# Side-chain swaps in a nanobody against a bacterial lactoylglutathione lyase family enzyme

Target sequence: MPLDHIVTFLLTQNPDAATRFYRDMLGFTFVRDDGFALVFDLHGTPLRIGKVPSHTPAQNTVLGWEVSDMKAVVAELSAKGVAFERYPNMGQDEQGICTFPTGDKVAWFKDPDGNVLSLSQHAAV

Starting nanobody sequence: EVQLVESGGGLVQAGGSLRLSCVASGITLSSFLNAWYRQPPGNERDWVATISRSGTKEADSVKGRFTVSRDNAKNTLYLQMNSLEPEDTATYYCWDVDNIIWGQGTLVTVSS

Here is the predicted structure of the unmutated complex.
């Protein structure tokens, strides 16, 4: 199948806040505002955040990153002001990291529009 | 409608077996991680078993008696419960990491 390159999509009703979040807090490259969307480069993968008058975010994770050092990444993002989500009965530590007995780790946070984002650290196979 | 629905609970005598099912509708079960938890009467919700890309793991209290599995074709998570003991009495919940959702629970009562 000639589906050569993936493009990721989100929505924002607050483009200025979304720009600050993805550029300044997450450290991604802002490429352009093309009039319809904010365009970011996520280490070689494009993200288009469509500008809309109103957005009701889904409850589920809509974009996530695999990380090799969950504690370090969560600590850095927390220091920049990212608030990690807490869910009842998940056994999350004080930083919001859920560690499963398999060794897998997950943490959740939201962007300014309420889009749910996640970090995952997979256990060694 | 997005939901996880547990079933297969009920009353069983000690030494018996049950198979719990958790059917996802309106969503696809996570390819990453699903888990079973249980809440004994008057107690907090406890972890029972996890299935992920890394394999499966069960709590020490149920190891060798309970087995977690998934059936992608049926969009269903399973918990096979053998050699049941009265201490296994609880409401059992399934959970999905990507959809961040719990089921409603299914009650298992093990009589002596």
């Amino acid at each position: 199948m000639p589906l050569d390159h993936i493009v990721t999509f989100l929505l924002t009703q607050n483009p200025d806040a979304a720009t600050r979040f993805y550029r300044d807090m997450l450290g991604f490259t802002f490429v352009r505002d093309d009039g319809f969307a904010l365009v970011f480069d996520l280490h070689g993968t494009p993200l288009r955040i469509g500008k809309v008058p109103s957005h009701t975010p889904a409850q589920n994770t809509v974009l996530g990153w695999e990380v090799s050092d969950m504690k370090a990444v969560v600590a850095e993002l927390s220091a920049k002001g990212v608030a990690f989500e807490r869910y009842p009965n998940m056994g999350q530590d004080e930083q919001g990291i859920c560690t499963f007995p398999t060794g897998d780790k997950v943490a959740w946070f939201k962007d300014p529009d309420g889009n749910v984002l996640s970090l995952s650290q997979h256990a060694a196979v | 409608e997005v939901q996880l629905v547990e079933s297969g609970g009920g009353l069983v005598q000690a030494g018996g077996s049950l198979r719990l099912s958790c059917v996802a509708s309106g969503i696809t079960l996570s390819s990453f991680l699903n888990a079973w938890y249980r809440q004994p009467p008057g107690n907090e919700r406890d972890w029972v078993a996890t299935i992920s890309r890394s394999g499966t793991k069960e709590a020490d209290s149920v190891k060798g008696r309970f087995t977690v599995s998934r059936d992608n074709a049926k969009n269903t998570l399973y918990l096979q419960m053998n050699s049941l003991e009265p201490e296994d009495t609880a409401t059992y919940y399934c959970w999905d990491v990507d959809n961040i959702i719990w089921g409603q629970g299914t009650l298992v009562t093990v009589s002596s």

The target is a bacterial catechol 2,3-dioxygenase-like enzyme of the lactoylglutathione lyase family, and the binder is a 112-residue nanobody. Numbering is sequential along each chain and follows no antibody scheme. All structures and binding effects described here are computed, not measured.

The target site combines strands carrying hydrophobic Phe100, Val106 and Trp108 and acidic Glu66 and Asp104 with loops carrying Thr61, Tyr87, Met90, Pro101, Thr102 and His122. The nanobody meets it with all three binding loops (CDR1 to CDR3) and part of its framework. Every swap is in the binder, and each mutant is compared with the reference, the best design so far.

## Arg53 to Leu and Ser54 to Asn

In CDR2, Arg53 forms a salt bridge with target Glu66 and a hydrogen bond to His122, while Ser54 hydrogen-bonds to target Asp104. The main point about this pair is that it weakens the predicted interaction. No reliable complex emerges, but leucine cannot form the salt bridge, a plausible cost.

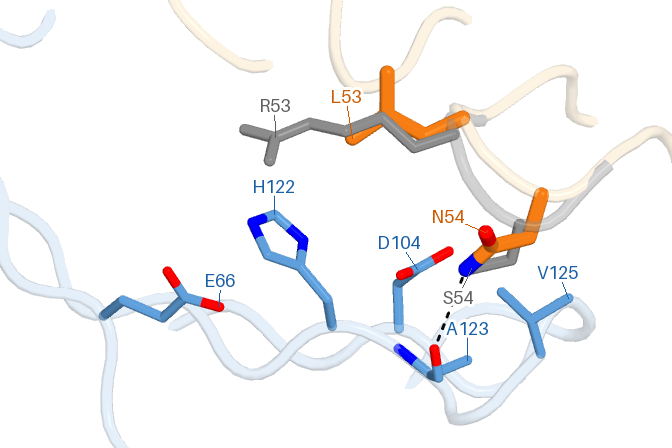
Arg53 to Leu and Ser54 to Asn near target Glu66, Asp104 and His122, with old side chains gray, new ones orange and target residues blue. Each close-up shows one of several predicted models, with close polar atoms joined by dashes; some don't hold up in repeat predictions, and the text doesn't count them.

## Leu33 to Lys and Ser52 to Ala

Leu33 in CDR1 rests against target Phe100 and Asp104, and Ser52 hydrogen-bonds to that aspartate. In the computational screen, these swaps are predicted to weaken binding. The new contacts are uncertain, although alanine lacks serine's hydrogen-bonding hydroxyl.

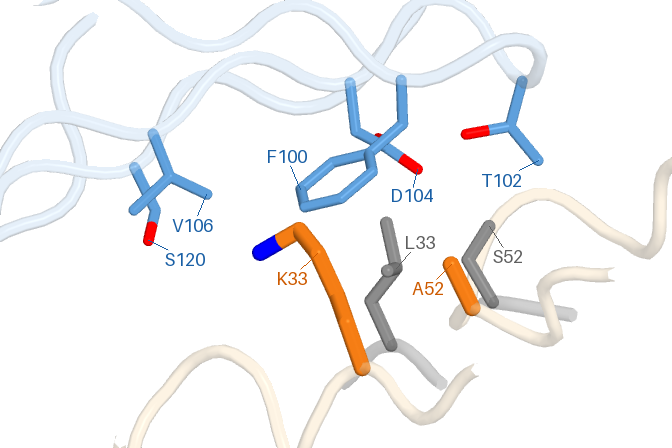
Leu33 to Lys and Ser52 to Ala near target Phe100 and Asp104.

## Phe32 to Trp, Leu33 to Tyr and Asp98 to Phe

Phe32 contacts target Asp104, Val106, Ser120 and His122, Leu33 meets target Phe100, and Asp98 makes backbone hydrogen bonds with target Thr61. The mutant's predicted affinity decreases. It cannot be placed reliably, perhaps because the larger rings crowd the site.

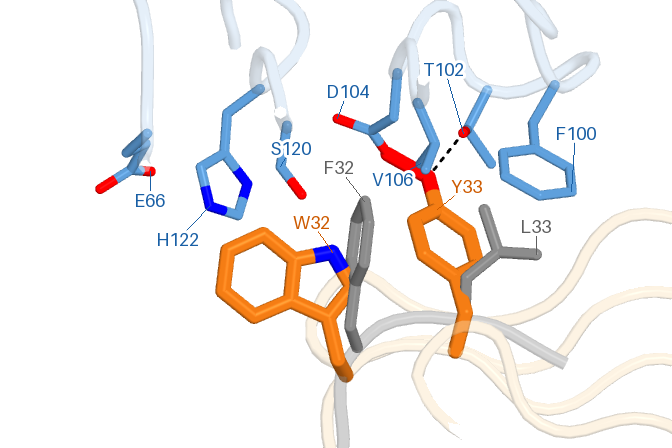
Phe32 to Trp and Leu33 to Tyr near target Phe100, Asp104 and His122.

## Thr50 to Gly and Trp95 to Arg

Thr50 touches target Phe100 and Thr102, and Trp95 in CDR3 lies against target Met90, Phe100 and Trp108. This mutant is predicted to bind better and becomes the reference.

Gly50 makes no steady contact and Arg95 keeps only target Met90, but binder Trp47 now reaches target Phe100 and Thr102. Removing the threonine side chain may let this framework ring settle closer, though neither swap is tested alone. The gain comes despite some losses, including binder Ser54's hydrogen bond to target Asp104.

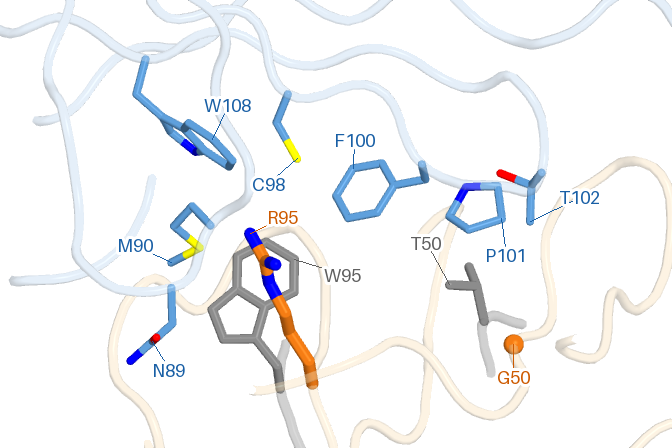
Thr50 to Gly and Trp95 to Arg near target Met90, Phe100 and Trp108.

## Phe32 to Tyr and Arg95 to Ser

Phe32 still occupies the patch around target Val106 and His122, and Arg95 touches target Met90. Relative to the reference, these swaps make a much poorer predicted binder. No dependable structure shows whether the added hydroxyl or the shortened side chain is responsible.

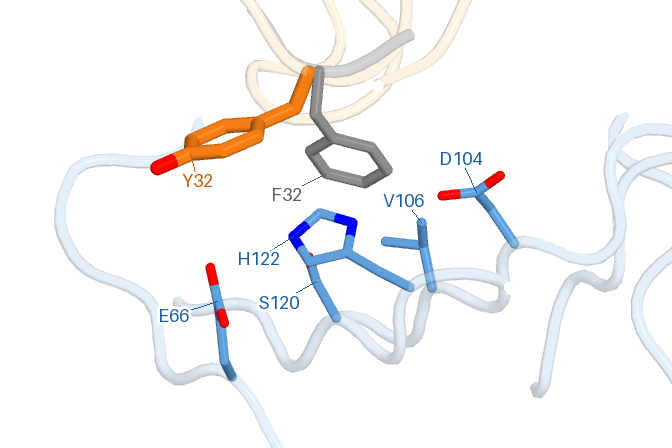
Phe32 to Tyr near target Asp104, Val106 and His122.

## Phe32 to Gly

This swap removes the ring that contacts target Asp104, Val106, Ser120 and His122. The key result is a greatly weakened predicted interaction. The binding mode is unresolved, but lost packing and a more flexible CDR1 are both reasonable explanations.

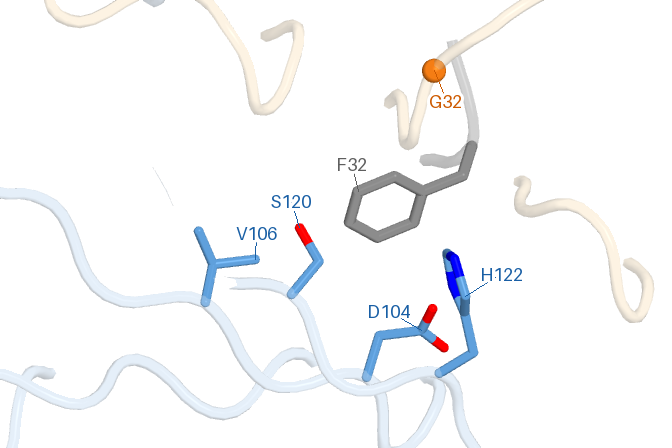
Phe32 to Gly near target Val106, Ser120 and His122.

## Leu33 to Glu and Ile100 to Leu

Leu33 contacts target Phe100, Thr102 and Asp104, while binder Ile100 contacts target Gln59, Tyr87 and Trp108. The screen predicts much weaker binding and gives no trustworthy complex. Glutamate may be repelled by target Asp104, though the leucine could also account for the loss.

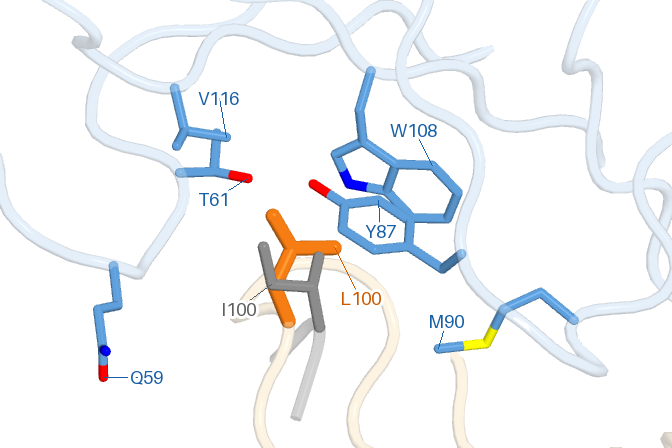
Ile100 to Leu near target Gln59, Tyr87 and Trp108.

## Val97 to Met

Val97 in CDR3 touches target Phe100 and Val106. The mutant's computed affinity increases, and Met97 is carried forward.

Methionine keeps both contacts and extends to target Asp104 and His122, while binder Ile100 loses target Gln59. The gain belongs to this swap alone, probably because a longer, flexible hydrophobic chain covers surface that valine cannot reach.

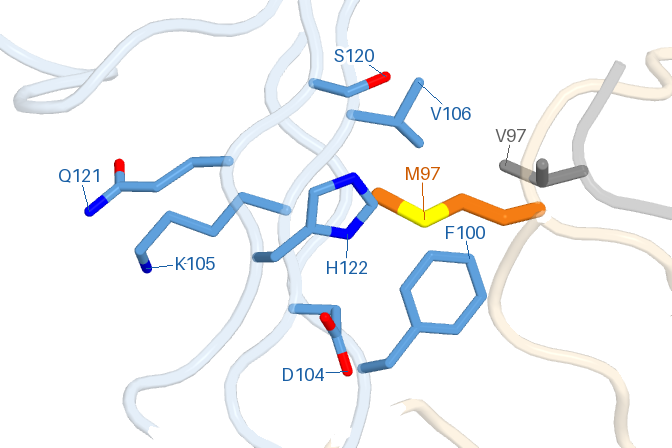
Val97 to Met near target Phe100, Asp104, Val106 and His122.

## Lys57 to Gln, Met97 to Trp and Asp98 to Glu

Lys57 lies along target Pro101 and Thr102, Met97 covers the patch around target Val106, and Asp98 keeps a backbone hydrogen bond to target Thr61. This mutant is expected to bind worse. Gln57 loses target Thr102, Trp97 trades target Asp104 for Ser120, and Glu98 only grazes the target. Together, these losses may outweigh anything the larger ring adds.

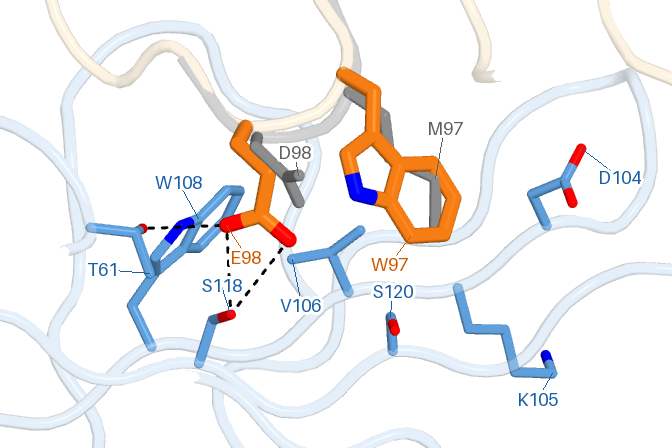
Met97 to Trp and Asp98 to Glu near target Thr61, Val106 and Trp108.

## Leu33 to Met and Ser52 to Glu

Both original residues touch target Thr102, and Leu33 also meets target Phe100 and Asp104. Against the reference, the pair yields a far poorer predicted binder. Its placement is uncertain, but Glu52 may bring an unfavorable negative charge close to target Asp104.

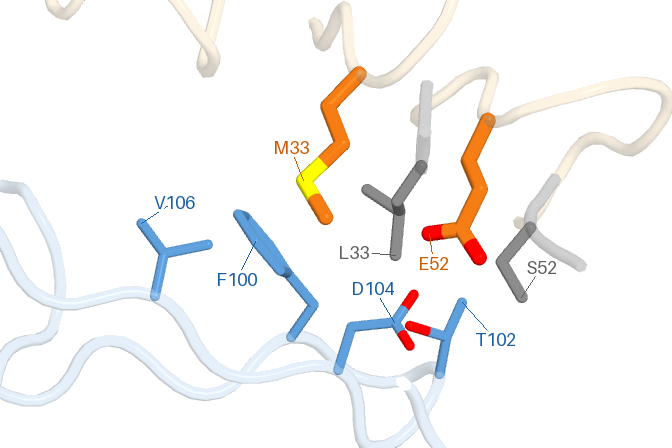
Leu33 to Met and Ser52 to Glu near target Thr102 and Asp104.

## Phe32 to Met, Arg95 to Gln and Asp98 to Gly

Phe32 now touches only target His122, Arg95 meets target Met90, and Asp98 has its backbone bond to target Thr61. What matters here is that the modelled interaction weakens sharply. Without a credible complex, the contacts cannot explain why.

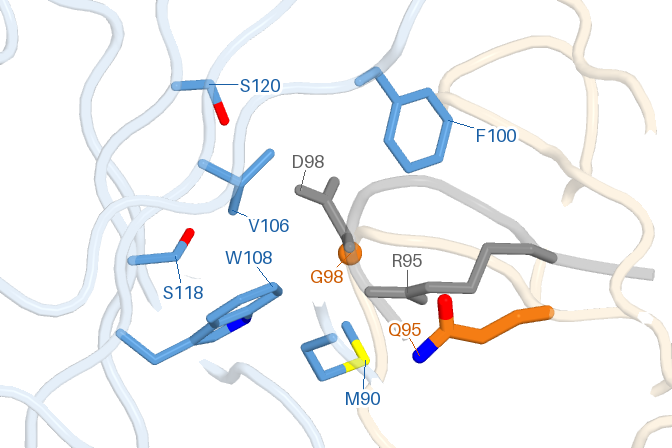
Arg95 to Gln and Asp98 to Gly near target Met90, Phe100 and Trp108.

## Leu33 to Gly and Ile101 to Thr

Leu33 sits against target Phe100, Thr102 and Asp104, and Ile101 against target Gln59. In the screen, the swaps are predicted to weaken binding greatly. Gly33 just brushes target Phe100, Thr101 has no stable contact, and binder Trp47 loses target Phe100 and Thr102. Binder Ala35 gains target Phe100 and Pro101, suggesting that the interface shifts to fill the gap.

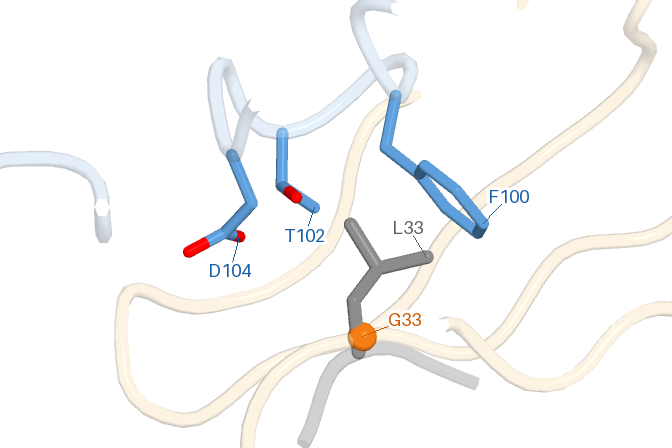
Leu33 to Gly near target Phe100, Thr102 and Asp104.

## Leu33 to Thr, Asp98 to Glu and Asn99 to Ala

Leu33 contacts target Phe100, Thr102 and Asp104, Asp98 bonds to target Thr61, and Asn99 skims target Met90. The mutant's predicted affinity increases, and all three swaps enter the reference.

Thr33 hydrogen-bonds to target Asp104. Glu98 makes a backbone hydrogen bond with target Trp108 and also bonds to Ser118, and binder Arg95 gains a bond to the backbone of target Met90. Binder Phe32 and Ile101 lose target His122 and Gln59, respectively. The new polar contacts probably outweigh these losses, but no swap is isolated, and Glu98 hardly engages the target in the earlier Trp97 mutant.

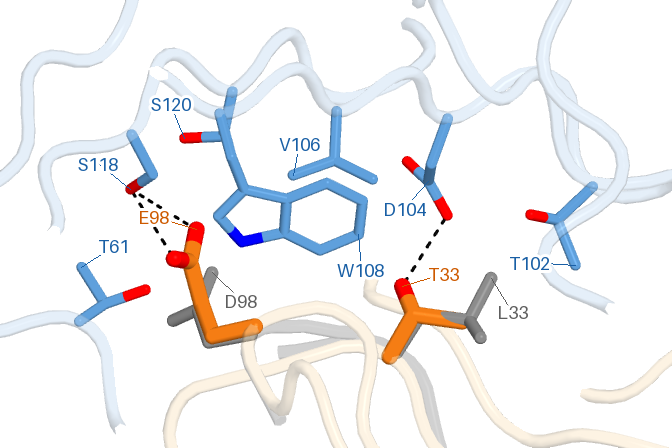
Leu33 to Thr and Asp98 to Glu near target Asp104, Trp108 and Ser118.

## Ile100 to Leu

Binder Ile100 nestles against target Tyr87 and Trp108. The mutant is predicted to bind far worse, with no well-defined complex. Since the two side chains are isomers, the position of the branch probably matters, either for fitting these rings or for shaping CDR3.

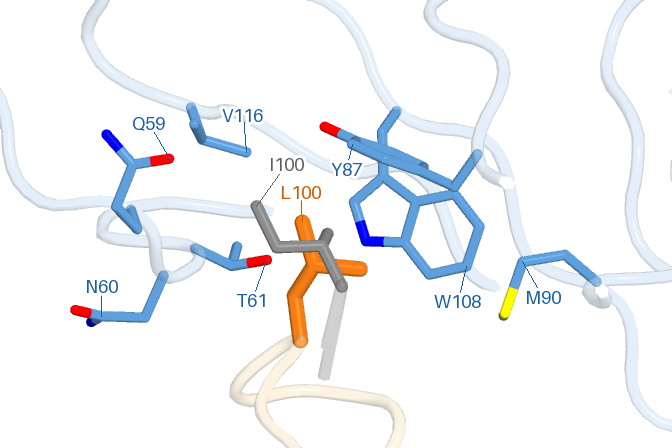
Ile100 to Leu near target Tyr87, Met90 and Trp108.

## Lys57 to Tyr, Met97 to Ser and Ile100 to Tyr

Lys57 touches target Pro101 and Thr102, Met97 spans the patch around target Val106, and Ile100 meets target Tyr87 and Trp108. Relative to the reference, the swaps make a much poorer predicted binder. The geometry is unresolved, but serine may be too small and polar for its patch, and Tyr100 too bulky.

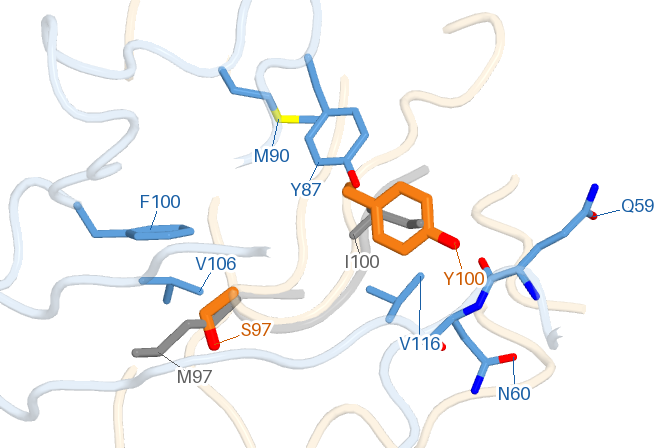
Met97 to Ser and Ile100 to Tyr near target Tyr87, Phe100 and Val106.

## Ala99 to Pro and Ile100 to Phe

Ala99 lightly contacts target Met90 and Trp108, while Ile100 lies against target Tyr87 and Trp108. The central finding is a much weaker predicted interaction. No convincing complex forms in the model, possibly because proline distorts CDR3 or phenylalanine fits poorly in isoleucine's place.

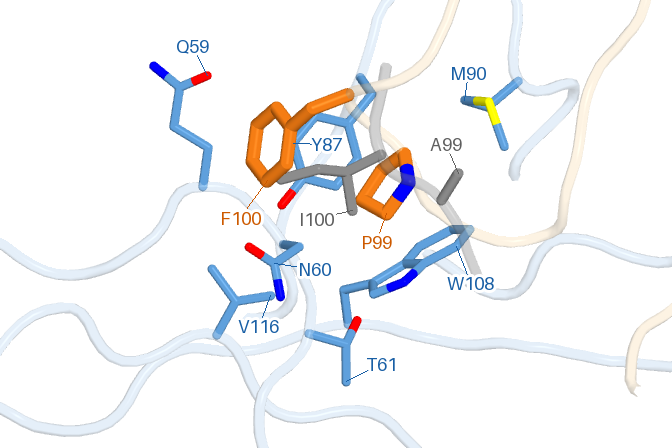
Ala99 to Pro and Ile100 to Phe near target Tyr87, Met90 and Trp108.

## Arg53 to Leu and Lys57 to Ala

Arg53 bonds to target Glu66 and His122, and Lys57 rests on target Pro101 and Thr102. The screen predicts far weaker binding. Leu53 still touches target His122 but loses the salt bridge and hydrogen bond, Ala57 scarcely reaches target Thr102, and binder Trp47 loses target Phe100 and Thr102. Both Leu53 mutants fall behind, which suggests that the charge pair matters, although neither isolates it.

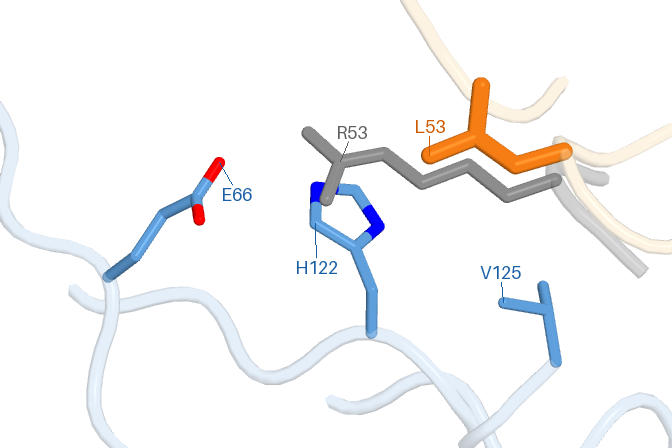
Arg53 to Leu near target Glu66, His122 and Val125.

## The resulting design

The best design overall is: EVQLVESGGGLVQAGGSLRLSCVASGITLSSFTNAWYRQPPGNERDWVAGISRSGTKEADSVKGRFTVSRDNAKNTLYLQMNSLEPEDTATYYCRDMEAIIWGQGTLVTVSS

It carries Leu33 to Thr, Thr50 to Gly, Trp95 to Arg, Val97 to Met, Asp98 to Glu and Asn99 to Ala. It is predicted to bind far better than the starting nanobody, with moderate confidence in the modelled interface.

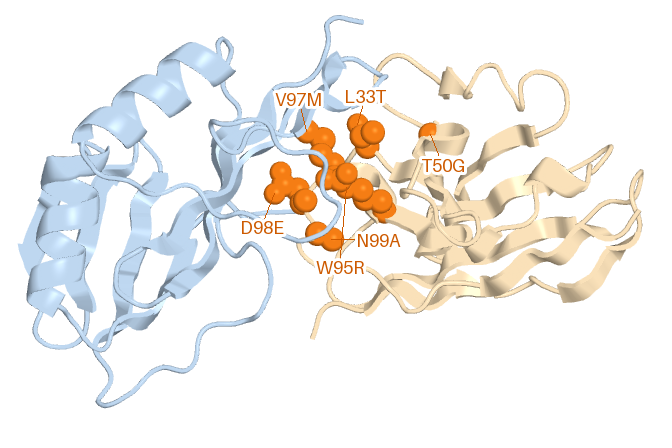
The final complex, with the target pale blue, the binder pale orange and the changed side chains as orange spheres.

## What this target wants from a binder

The predictions favor hydrophobic side chains of particular shapes in CDR3: a long, flexible methionine at 97 across target Phe100, Val106 and His122, and a beta-branched isoleucine at 100 against target Tyr87 and Trp108. Single swaps support both choices. They also favor binder Phe32 over glycine, although its ring has no steady target contact in the final model.

Around this core, the predictions favor polar partners: Arg53 for target Glu66 and His122, Thr33 for target Asp104, Glu98 for target Ser118, and Arg95 for the backbone of target Met90. Binder Trp47 and Lys57 cover target Pro101 and Thr102, with Gly50 perhaps making room. These preferences rest on combined swaps and modelled contacts, so they are less certain.

The clearest changes to avoid are leucine at binder position 100 and glycine at 32. Combined swaps also argue against aromatic rings at 100, glutamate at 33 or 52 near target Asp104, glycine at 33, and removing the charge at 53.